Q: The target is a PAS domain-containing protein from Sphingobacteriaceae.

Target sequence: MSDEKRNTDDHVVSKDIELLKKAMDASISGIIITDNNQPDNPIIYCNAAFEQIAGYSRAEIIGHNCRFLQKDDRNQPARAQLRQDIAAGKNSVIEIRNYRKDGTLFWNELNVSPIRNNSGGVDYFIGVRMT

Starting nanobody, numbered sequentially along the chain: EVQLLESGGGLVQPGGSLRLSCAASGRTLSGYALAWFRQAPGKERELVSEISWNGITYYADSVKGRFTISRDNSKNTLYLQMNSLKPEDTAVYYCNAEQGNVANAGEYWGQGTLVTVSS

Co-folded model of the target and the binder:
């Protein structure tokens, strides 16, 4: 692969990534991405809508498993269902009680979908809040 | 495959202290979120405290400033230091371990250890 082609490919990829970030931040729906290759499937990306809905900063969100949004409300059937679907690497559509940083409840109708590598393994999950 | 065993419960007077331990066997817990839950008679099990795989802590409002959660991954053990105990802290305390990635997905509970705060 020539150095010129590699530099051109890197420039094109960088522009595509920037467009995708802007598109996600234009969405009124909260969006998160988790990294299934790290311990406990932590959040590695969230868009502006998610920050606004949850009331946490990006720095407070990145690196956490999504369970922190349930705070101490851990007796919900939706938690078990989501865990089962994630373990199976399946799409999950659930309605779950979440809490903003200030403690106020919001219902989160969440669509969680796996992002697979070429071998069929799950690398990431994307979570989209449905309205 | 993961076995959790709590210890350190007992009878203590109000204002006293106890330290709970939860030893794990079967797997290392280094990648797990670890938590203490408690259940008083006639009540639902409630989260007391949680510590993430990378050391970030959460405390229920009722125990903040009095309880301290910690983990020692080299000993595969979770701890709860309980100070300034009150009668309302009386409960069975349960150790919990949870992992959210596909390869290790699961939730494990200990059998519980009884804490009684009474004069």
């Amino acid at each position: 692969m020539s150095d010129e082609k590699r530099n051109t490919d890197d420039h094109v990829v960088s522009k595509d990534i920037e467009l995708l970030k802007k598109a996600m931040d234009a969405s009124i729906s909260g969006i998160i991405i988790t990294d299934n290759n790290q311990p406990d499937n932590p959040i590695i990306y969230c868009n502006a809508a998610f920050e606004q809905i949850a009331g946490y900063s990006r720095a407070e969100i990145i690196g956490h498993n999504c369970r922190f949004l349930q705070k101490d409300d851990r007796n919900q059937p939706a938690r078990a269902q989501l865990r089962q679907d994630i373990a199976a690497g399946k799409n999950s559509v659930i309605e779950i009680r979440n809490y903003r940083k200030d403690g106020t409840l919001f219902w989160n109708e969440l669509n969680v979908s796996p992002i697979r590598n070429n071998s069929g393994g799950v690398d990431y999950f994307i979570g989209v809040r449905m309205t | 495959e993961v076995q959790l065993l709590e210890s350190g419960g007992g009878l203590v007077q109000p204002g006293g202290s106890l330290r709970l331990s939860c030893a794990a066997s079967g797997r290392t817990l280094s990648g797990y979120a670890l938590a203490w839950f408690r259940q008083a008679p006639g009540k639902e099990r409630e989260l007391v405290s949680e510590i993430s795989w990378n050391g970030i802590t959460y405390y229920a409002d009722s125990v903040k400033g009095r309880f301290t959660i910690s983990r020692d991954n080299s000993k595969n053990t979770l701890y709860l230091q309980m100070n300034s105990l009150k009668p309302e802290d009386t409960a069975v305390y349960y150790c919990n371990a949870e992992q959210g990635n596909v390869a290790n997905a699961g939730e494990y509970w200990g059998q519980g250890t009884l804490v009684t705060v009474s004069s």

Both the complexes and the binding outcomes are computed predictions, not measurements.

What does A33F/E98L do to the binder?

A: Binder A33 in CDR1 grazes target D40 and R67, while E98 in CDR3 forms salt bridges with the target's helical R67, R79 and R83. The variant is a far poorer predicted binder, with no reliable pose. Lost charge pairing or crowding by phenylalanine could be responsible.

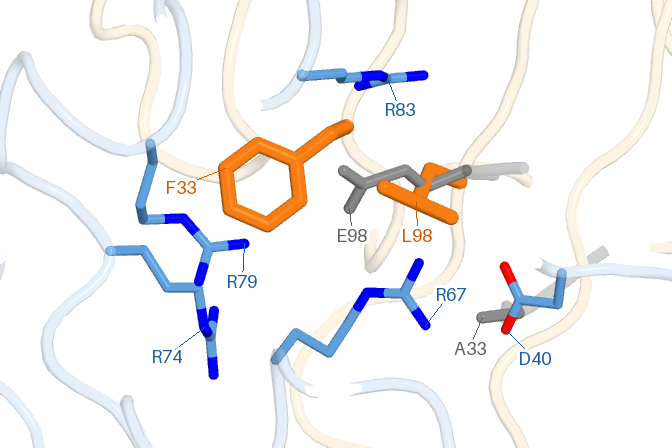
A33F/E98L near target D40, R67, R79 and R83, with old side chains gray, new ones orange and target residues blue. Only one of the repeated predictions is pictured each time, with dashes for its possible hydrogen bonds; the description keeps to bonds found in a majority of the models.

Q: What about G31R/E107D?

A: Binder G31 lightly touches target P39 and D40, and E107 lies against target R83 in a salt bridge. This is a poorer predicted binder than the start. R31 meets target P39 and D107 keeps the bridge, but the packing on R83 goes, as do binder V102's contacts with target N36 and F125. Aspartate may be too short here.

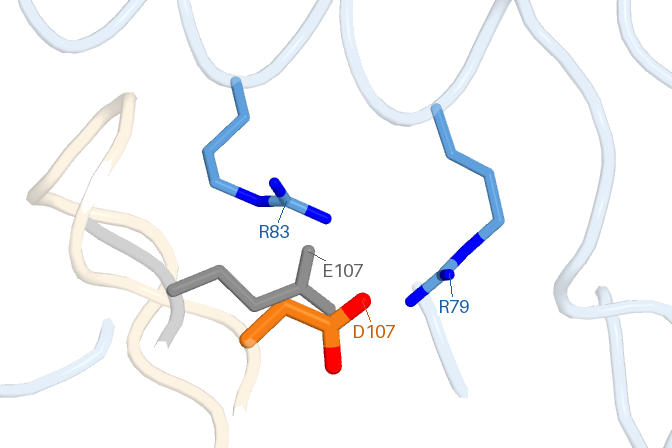
E107D beside target R79 and R83.

Q: And Q99S/G106S?

A: In CDR3, Q99 rests on target D40 and hydrogen-bonds to its backbone, while G106 brushes target R83. The pair gives a better predicted binder and becomes the best design so far. S99 only skims target D40 and R67, and S106 only skims R83, so the contacts do not explain the gain.

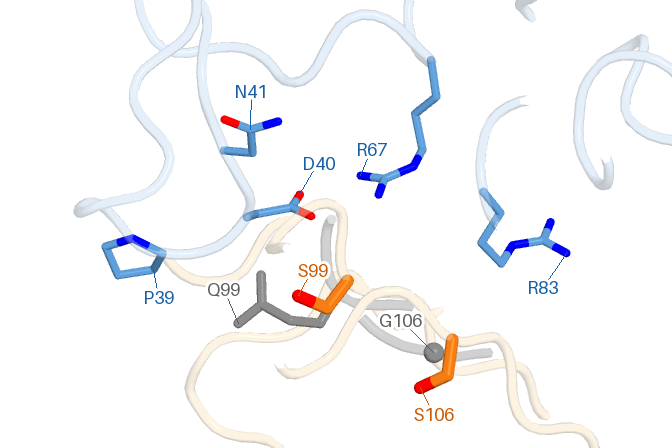
Q99S/G106S with target D40, R67 and R83.

Q: What happens on adding S52L/E98D?

A: Binder S52 in CDR2 has no stable contact, and E98 pairs with target R67, R79 and R83. The result is a much poorer predicted binder. L52 hardly reaches target D40 and R67, D98 misses R83, and binder G100 loses its backbone hydrogen bond to D40. The shorter acid may anchor this loop less well, though neither substitution is tested alone.

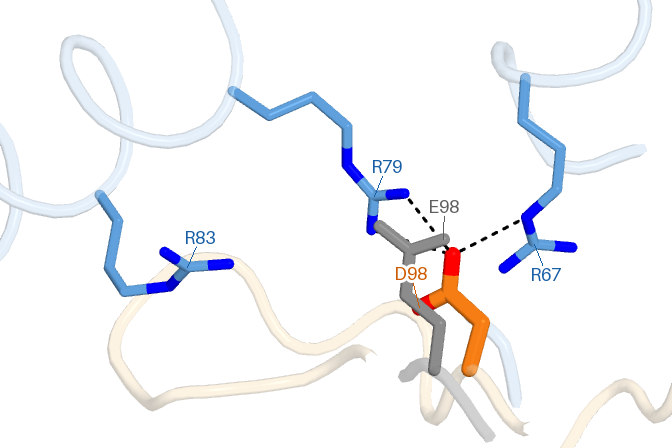
E98D among target R67, R79 and R83.

Q: How does E98D/G100L fare?

A: Binder E98 bridges those same arginines, and G100 hydrogen-bonds through its backbone to target D40 and N41. This variant is a better predicted binder, and both substitutions carry forward. L100 keeps the backbone bonds and adds packing against target R83 and I86, while D98 reaches R67, R79 and R83. Leucine plausibly fills space beside the target helix and seats the loop where aspartate suffices. The gain comes despite losses elsewhere, including binder E50's salt bridge to target R74.

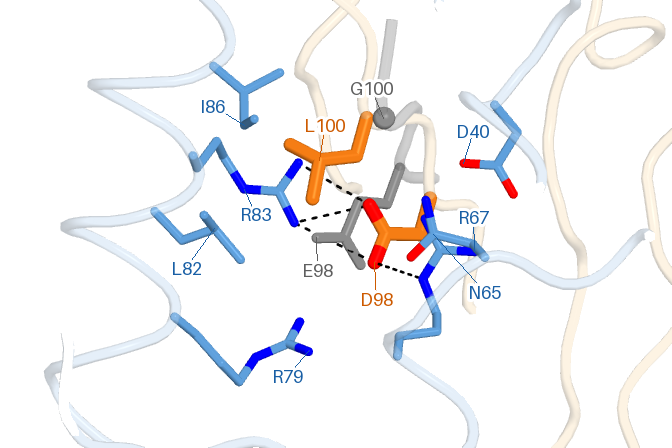
E98D/G100L with target D40, R67, R79, R83 and I86.

Q: What comes of D98K/E107D?

A: Binder D98 and E107 both pair with target R79 and R83, and D98 also with R67. The change makes a far poorer predicted binder that cannot be placed with confidence. Lysine puts a positive charge among arginines, so repulsion is a likely cause.

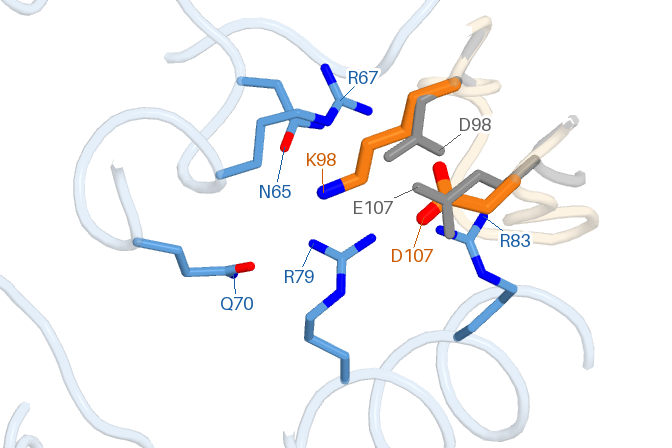
D98K/E107D laid onto the earlier design's pose, near target R67, R79 and R83.

Q: And W53F/N101H?

A: W53 in the binder's CDR2 lies against target Q38 and P39, hydrogen-bonding to the P39 backbone. Binder N101 bonds to the backbone of target N36 and Q38 and touches N41. The variant is about as good a predicted binder as the best design so far, and is not kept. F53 contacts target P39 and P42, and H101 preserves the bonds to N36 and Q38. Each replacement seems to supply similar chemistry: a ring against proline, and a hydrogen-bonding group beside the target loop.

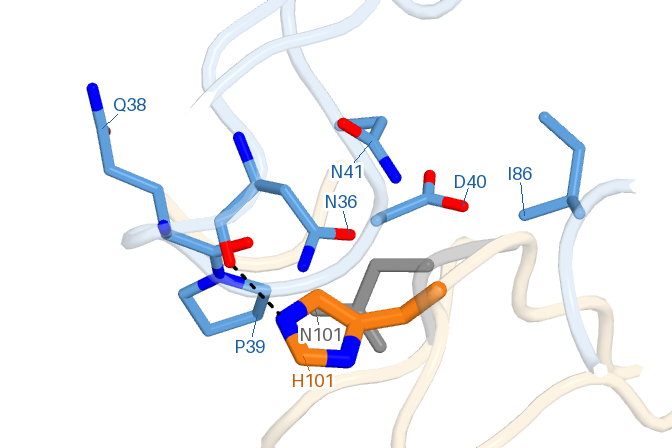
N101H beside target N36, Q38, P39 and N41.

Q: What does S106G/E107D do?

A: Binder S106 is in faint contact with target R83, and E107 bridges R79 and R83. A poorer predicted binder results. G106 gains a backbone hydrogen bond to R83, and D107 holds R83 but loses R79. As with the earlier E107D variants, this suggests that glutamate's extra reach is useful.

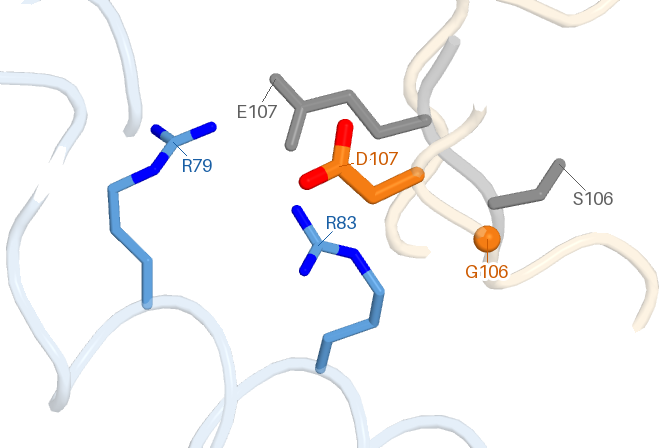
S106G/E107D next to target R79 and R83.

Q: How about D98T/V102I?

A: Binder D98 sits in the target's arginine cluster. V102 nestles against target N36, V122 and F125, with a backbone bond to N36. This one is a poorer predicted binder. I102 retains those contacts and adds target G89, but T98 offers only a hydrogen bond to R83, and binder E107 loses its bridge to that arginine. Removing the negative charge is the likelier cause.

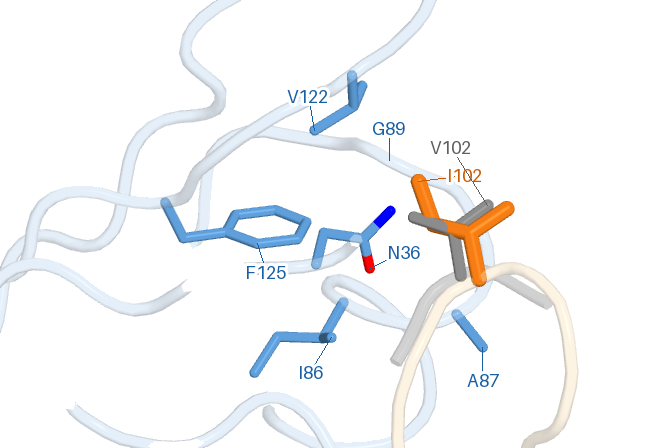
V102I with target N36, G89, V122 and F125.

Q: What is predicted for L100G/A105V?

A: Binder L100 leans on target R83 and I86, and A105 on target A87. The variant is a much poorer predicted binder, and its pose shifts. G100 loses the helix packing and the backbone bond to target N41, while V105 leaves A87 and just grazes R83. This fits the idea that leucine holds CDR3 against the helix, although valine may contribute to the loss.

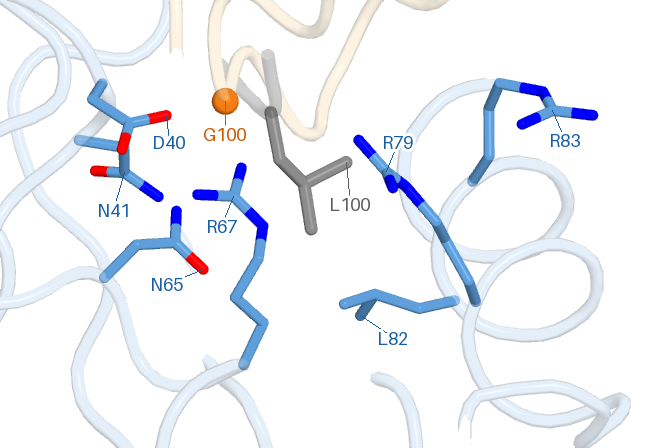
L100G near target D40, N41, L82 and R83.

Q: And D98E/A105V?

A: Binder D98 pairs with target R67, R79 and R83, and A105 touches target A87. Together the substitutions yield a poorer predicted binder. E98 keeps the salt bridges and V105 contacts R83 and A87, but binder E107 no longer bridges R83. The larger side chains may crowd that arginine away from its partner.

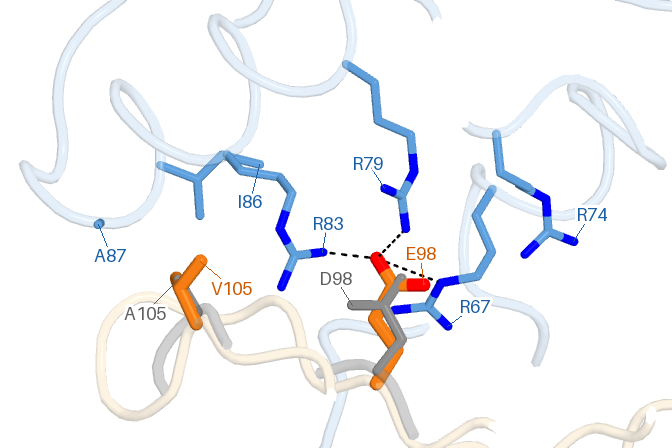
D98E/A105V with target R67, R79, R83 and A87.

Q: What about G31D/S99P?

A: Binder G31 brushes target P39 and D40, and the S99 backbone now hydrogen-bonds to target R83. This is a far poorer predicted binder, lacking a dependable pose. Proline could distort the CDR3 backbone, and the new aspartate could be repelled by target D40.

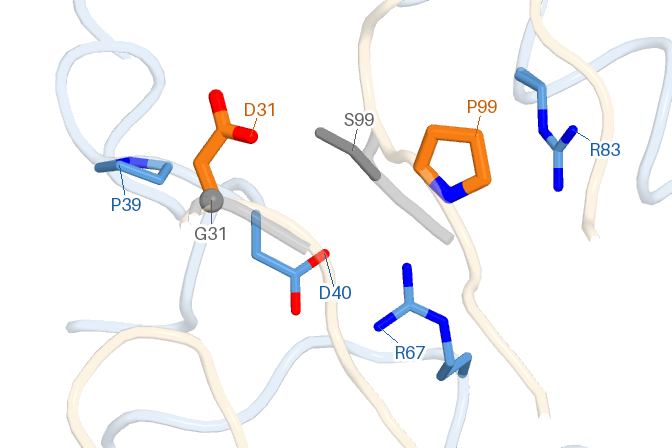
G31D/S99P near target P39, D40, R67 and R83.

Q: How does A33D/N101M turn out?

A: Binder A33 lies at the edge of target D40 and R67, and N101 bonds to the backbone of target N36 and Q38. The outcome is a much poorer predicted binder, and no trustworthy complex emerges. Methionine's side chain cannot donate those hydrogen bonds, and an acid near D40 may add repulsion.

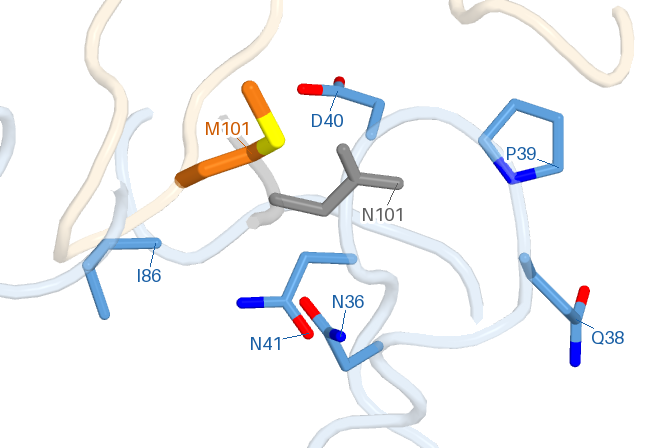
N101M laid onto the earlier design's pose, beside target N36, Q38 and N41.

Q: What happens with L100I/N101G?

A: Binder L100 links target D40 and N41 with R83 and I86, while N101 holds the target backbone at N36 and Q38. The pair makes a far poorer predicted binder. I100 still meets the helix but loses its bond to N41, and G101 has only glancing contacts. Losing the asparagine's hydrogen bonds probably matters, and isoleucine's branching near the backbone may also alter the loop.

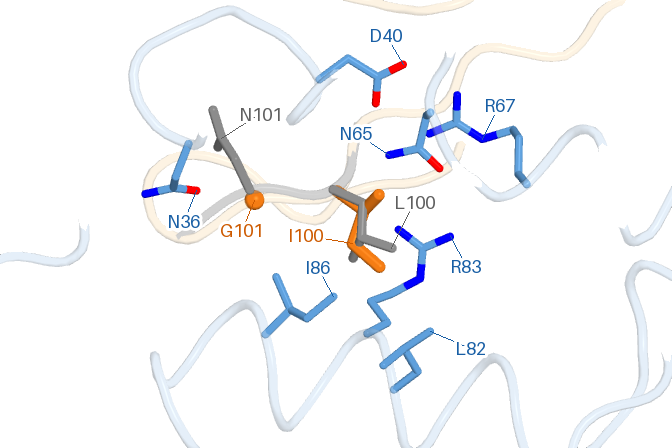
L100I/N101G with target N36, D40, R83 and I86.

Q: And S52L/Y58E?

A: Neither of these CDR2 residues has a persistent target contact in the best design so far. The variant is a better predicted binder and takes its place. L52 settles against target H64, and E58 hydrogen-bonds to the same histidine, whose ring suits both nonpolar and polar partners. Binder L100 also gains target L82, and the S106 backbone bonds to target R83. Since S52L earlier missed H64, its value appears to depend on the accompanying residues.

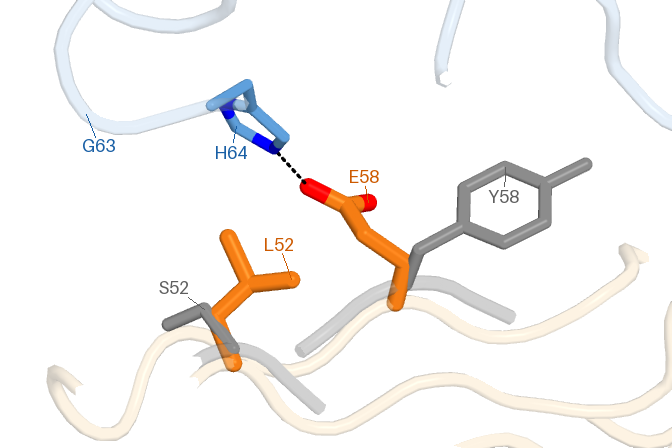
S52L/Y58E beside target G63 and H64.

Q: What does V102L/E107K do from there?

A: Binder V102 fits against target N36, V122 and F125, and E107 pairs with target R79 and R83. A far poorer predicted binder results, with its placement uncertain. Lysine is probably repelled by the arginines, and leucine may fit the valine's site badly, but the effects cannot be separated.

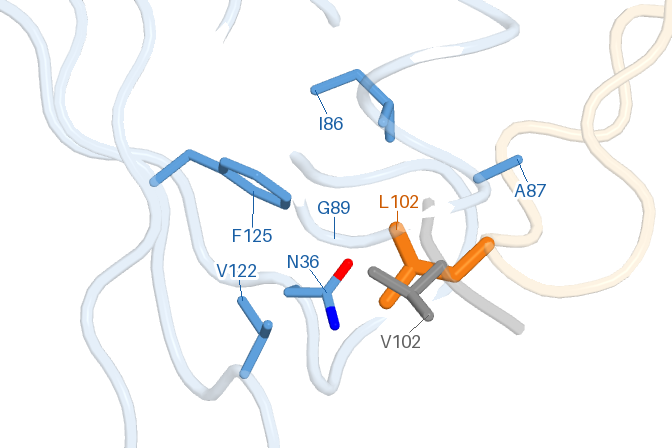
V102L laid onto the earlier design's pose, near target N36, V122 and F125.

Q: How about I56N/N101L?

A: Binder I56 in CDR2 rests on target G63, and N101 bonds to the backbone of target N36 and Q38. This variant is a much poorer predicted binder. N56 makes no lasting contact, and L101 touches target N36 and N41 without the hydrogen bonds. Alongside the histidine, methionine and glycine variants, this suggests that binder position 101 needs a side-chain hydrogen-bond donor.

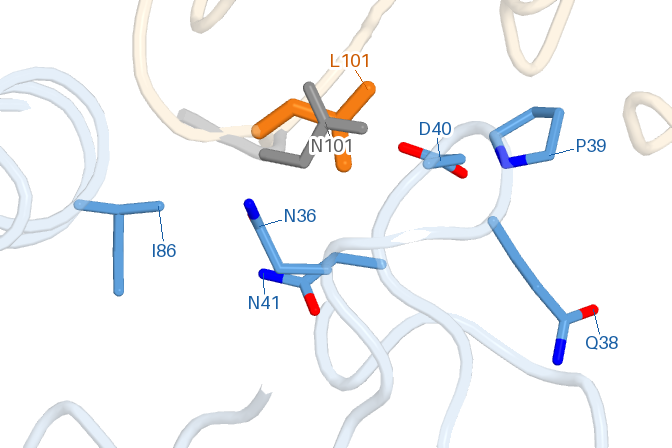
N101L beside target N36, Q38 and N41.

Q: Which design is best overall?

A: The one carrying S52L/Y58E/E98D/Q99S/G100L/G106S. It is a far better predicted binder than the start, and its interface is modeled with confidence.

Its sequence: EVQLLESGGGLVQPGGSLRLSCAASGRTLSGYALAWFRQAPGKERELVSEILWNGITEYADSVKGRFTISRDNSKNTLYLQMNSLKPEDTAVYYCNADSLNVANASEYWGQGTLVTVSS

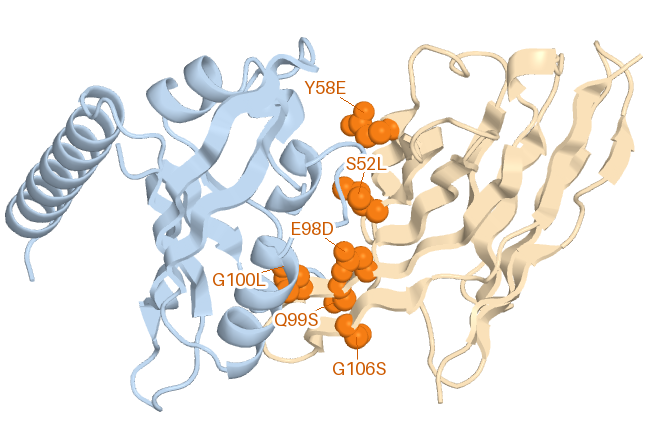
The whole final complex, with the target pale blue, the binder pale orange and the side chains that differ from the start as orange spheres.

Q: What does this target want from a binder?

A: The predictions favor a CDR3 that spans the target's arginine cluster and its loop from N36 to N41. That means acids at binder positions 98 and 107: aspartate at 98 when leucine occupies 100, and the longer glutamate at 107. Binder L100 covers target L82, R83 and I86, while a donor at 101, asparagine or perhaps histidine, bonds to the target backbone. Binder V102 fits against target V122 and F125, and a small alanine at 105 suits target A87. Serines at 99 and 106 hold target R83 through their backbones.

In CDR2, they favor an aromatic ring at 53 against target P39, isoleucine at 56 by target G63, and leucine at 52 with glutamate at 58 around target H64.

They disfavor neutral or positive residues at binder position 98, lysine at 107, nonpolar residues or glycine at 101, and reverting 100 to glycine. Proline at 99, valine at 105 and larger residues at 31 or 33 are also suspect. Because the substitutions all come in pairs, each single-position preference remains an inference.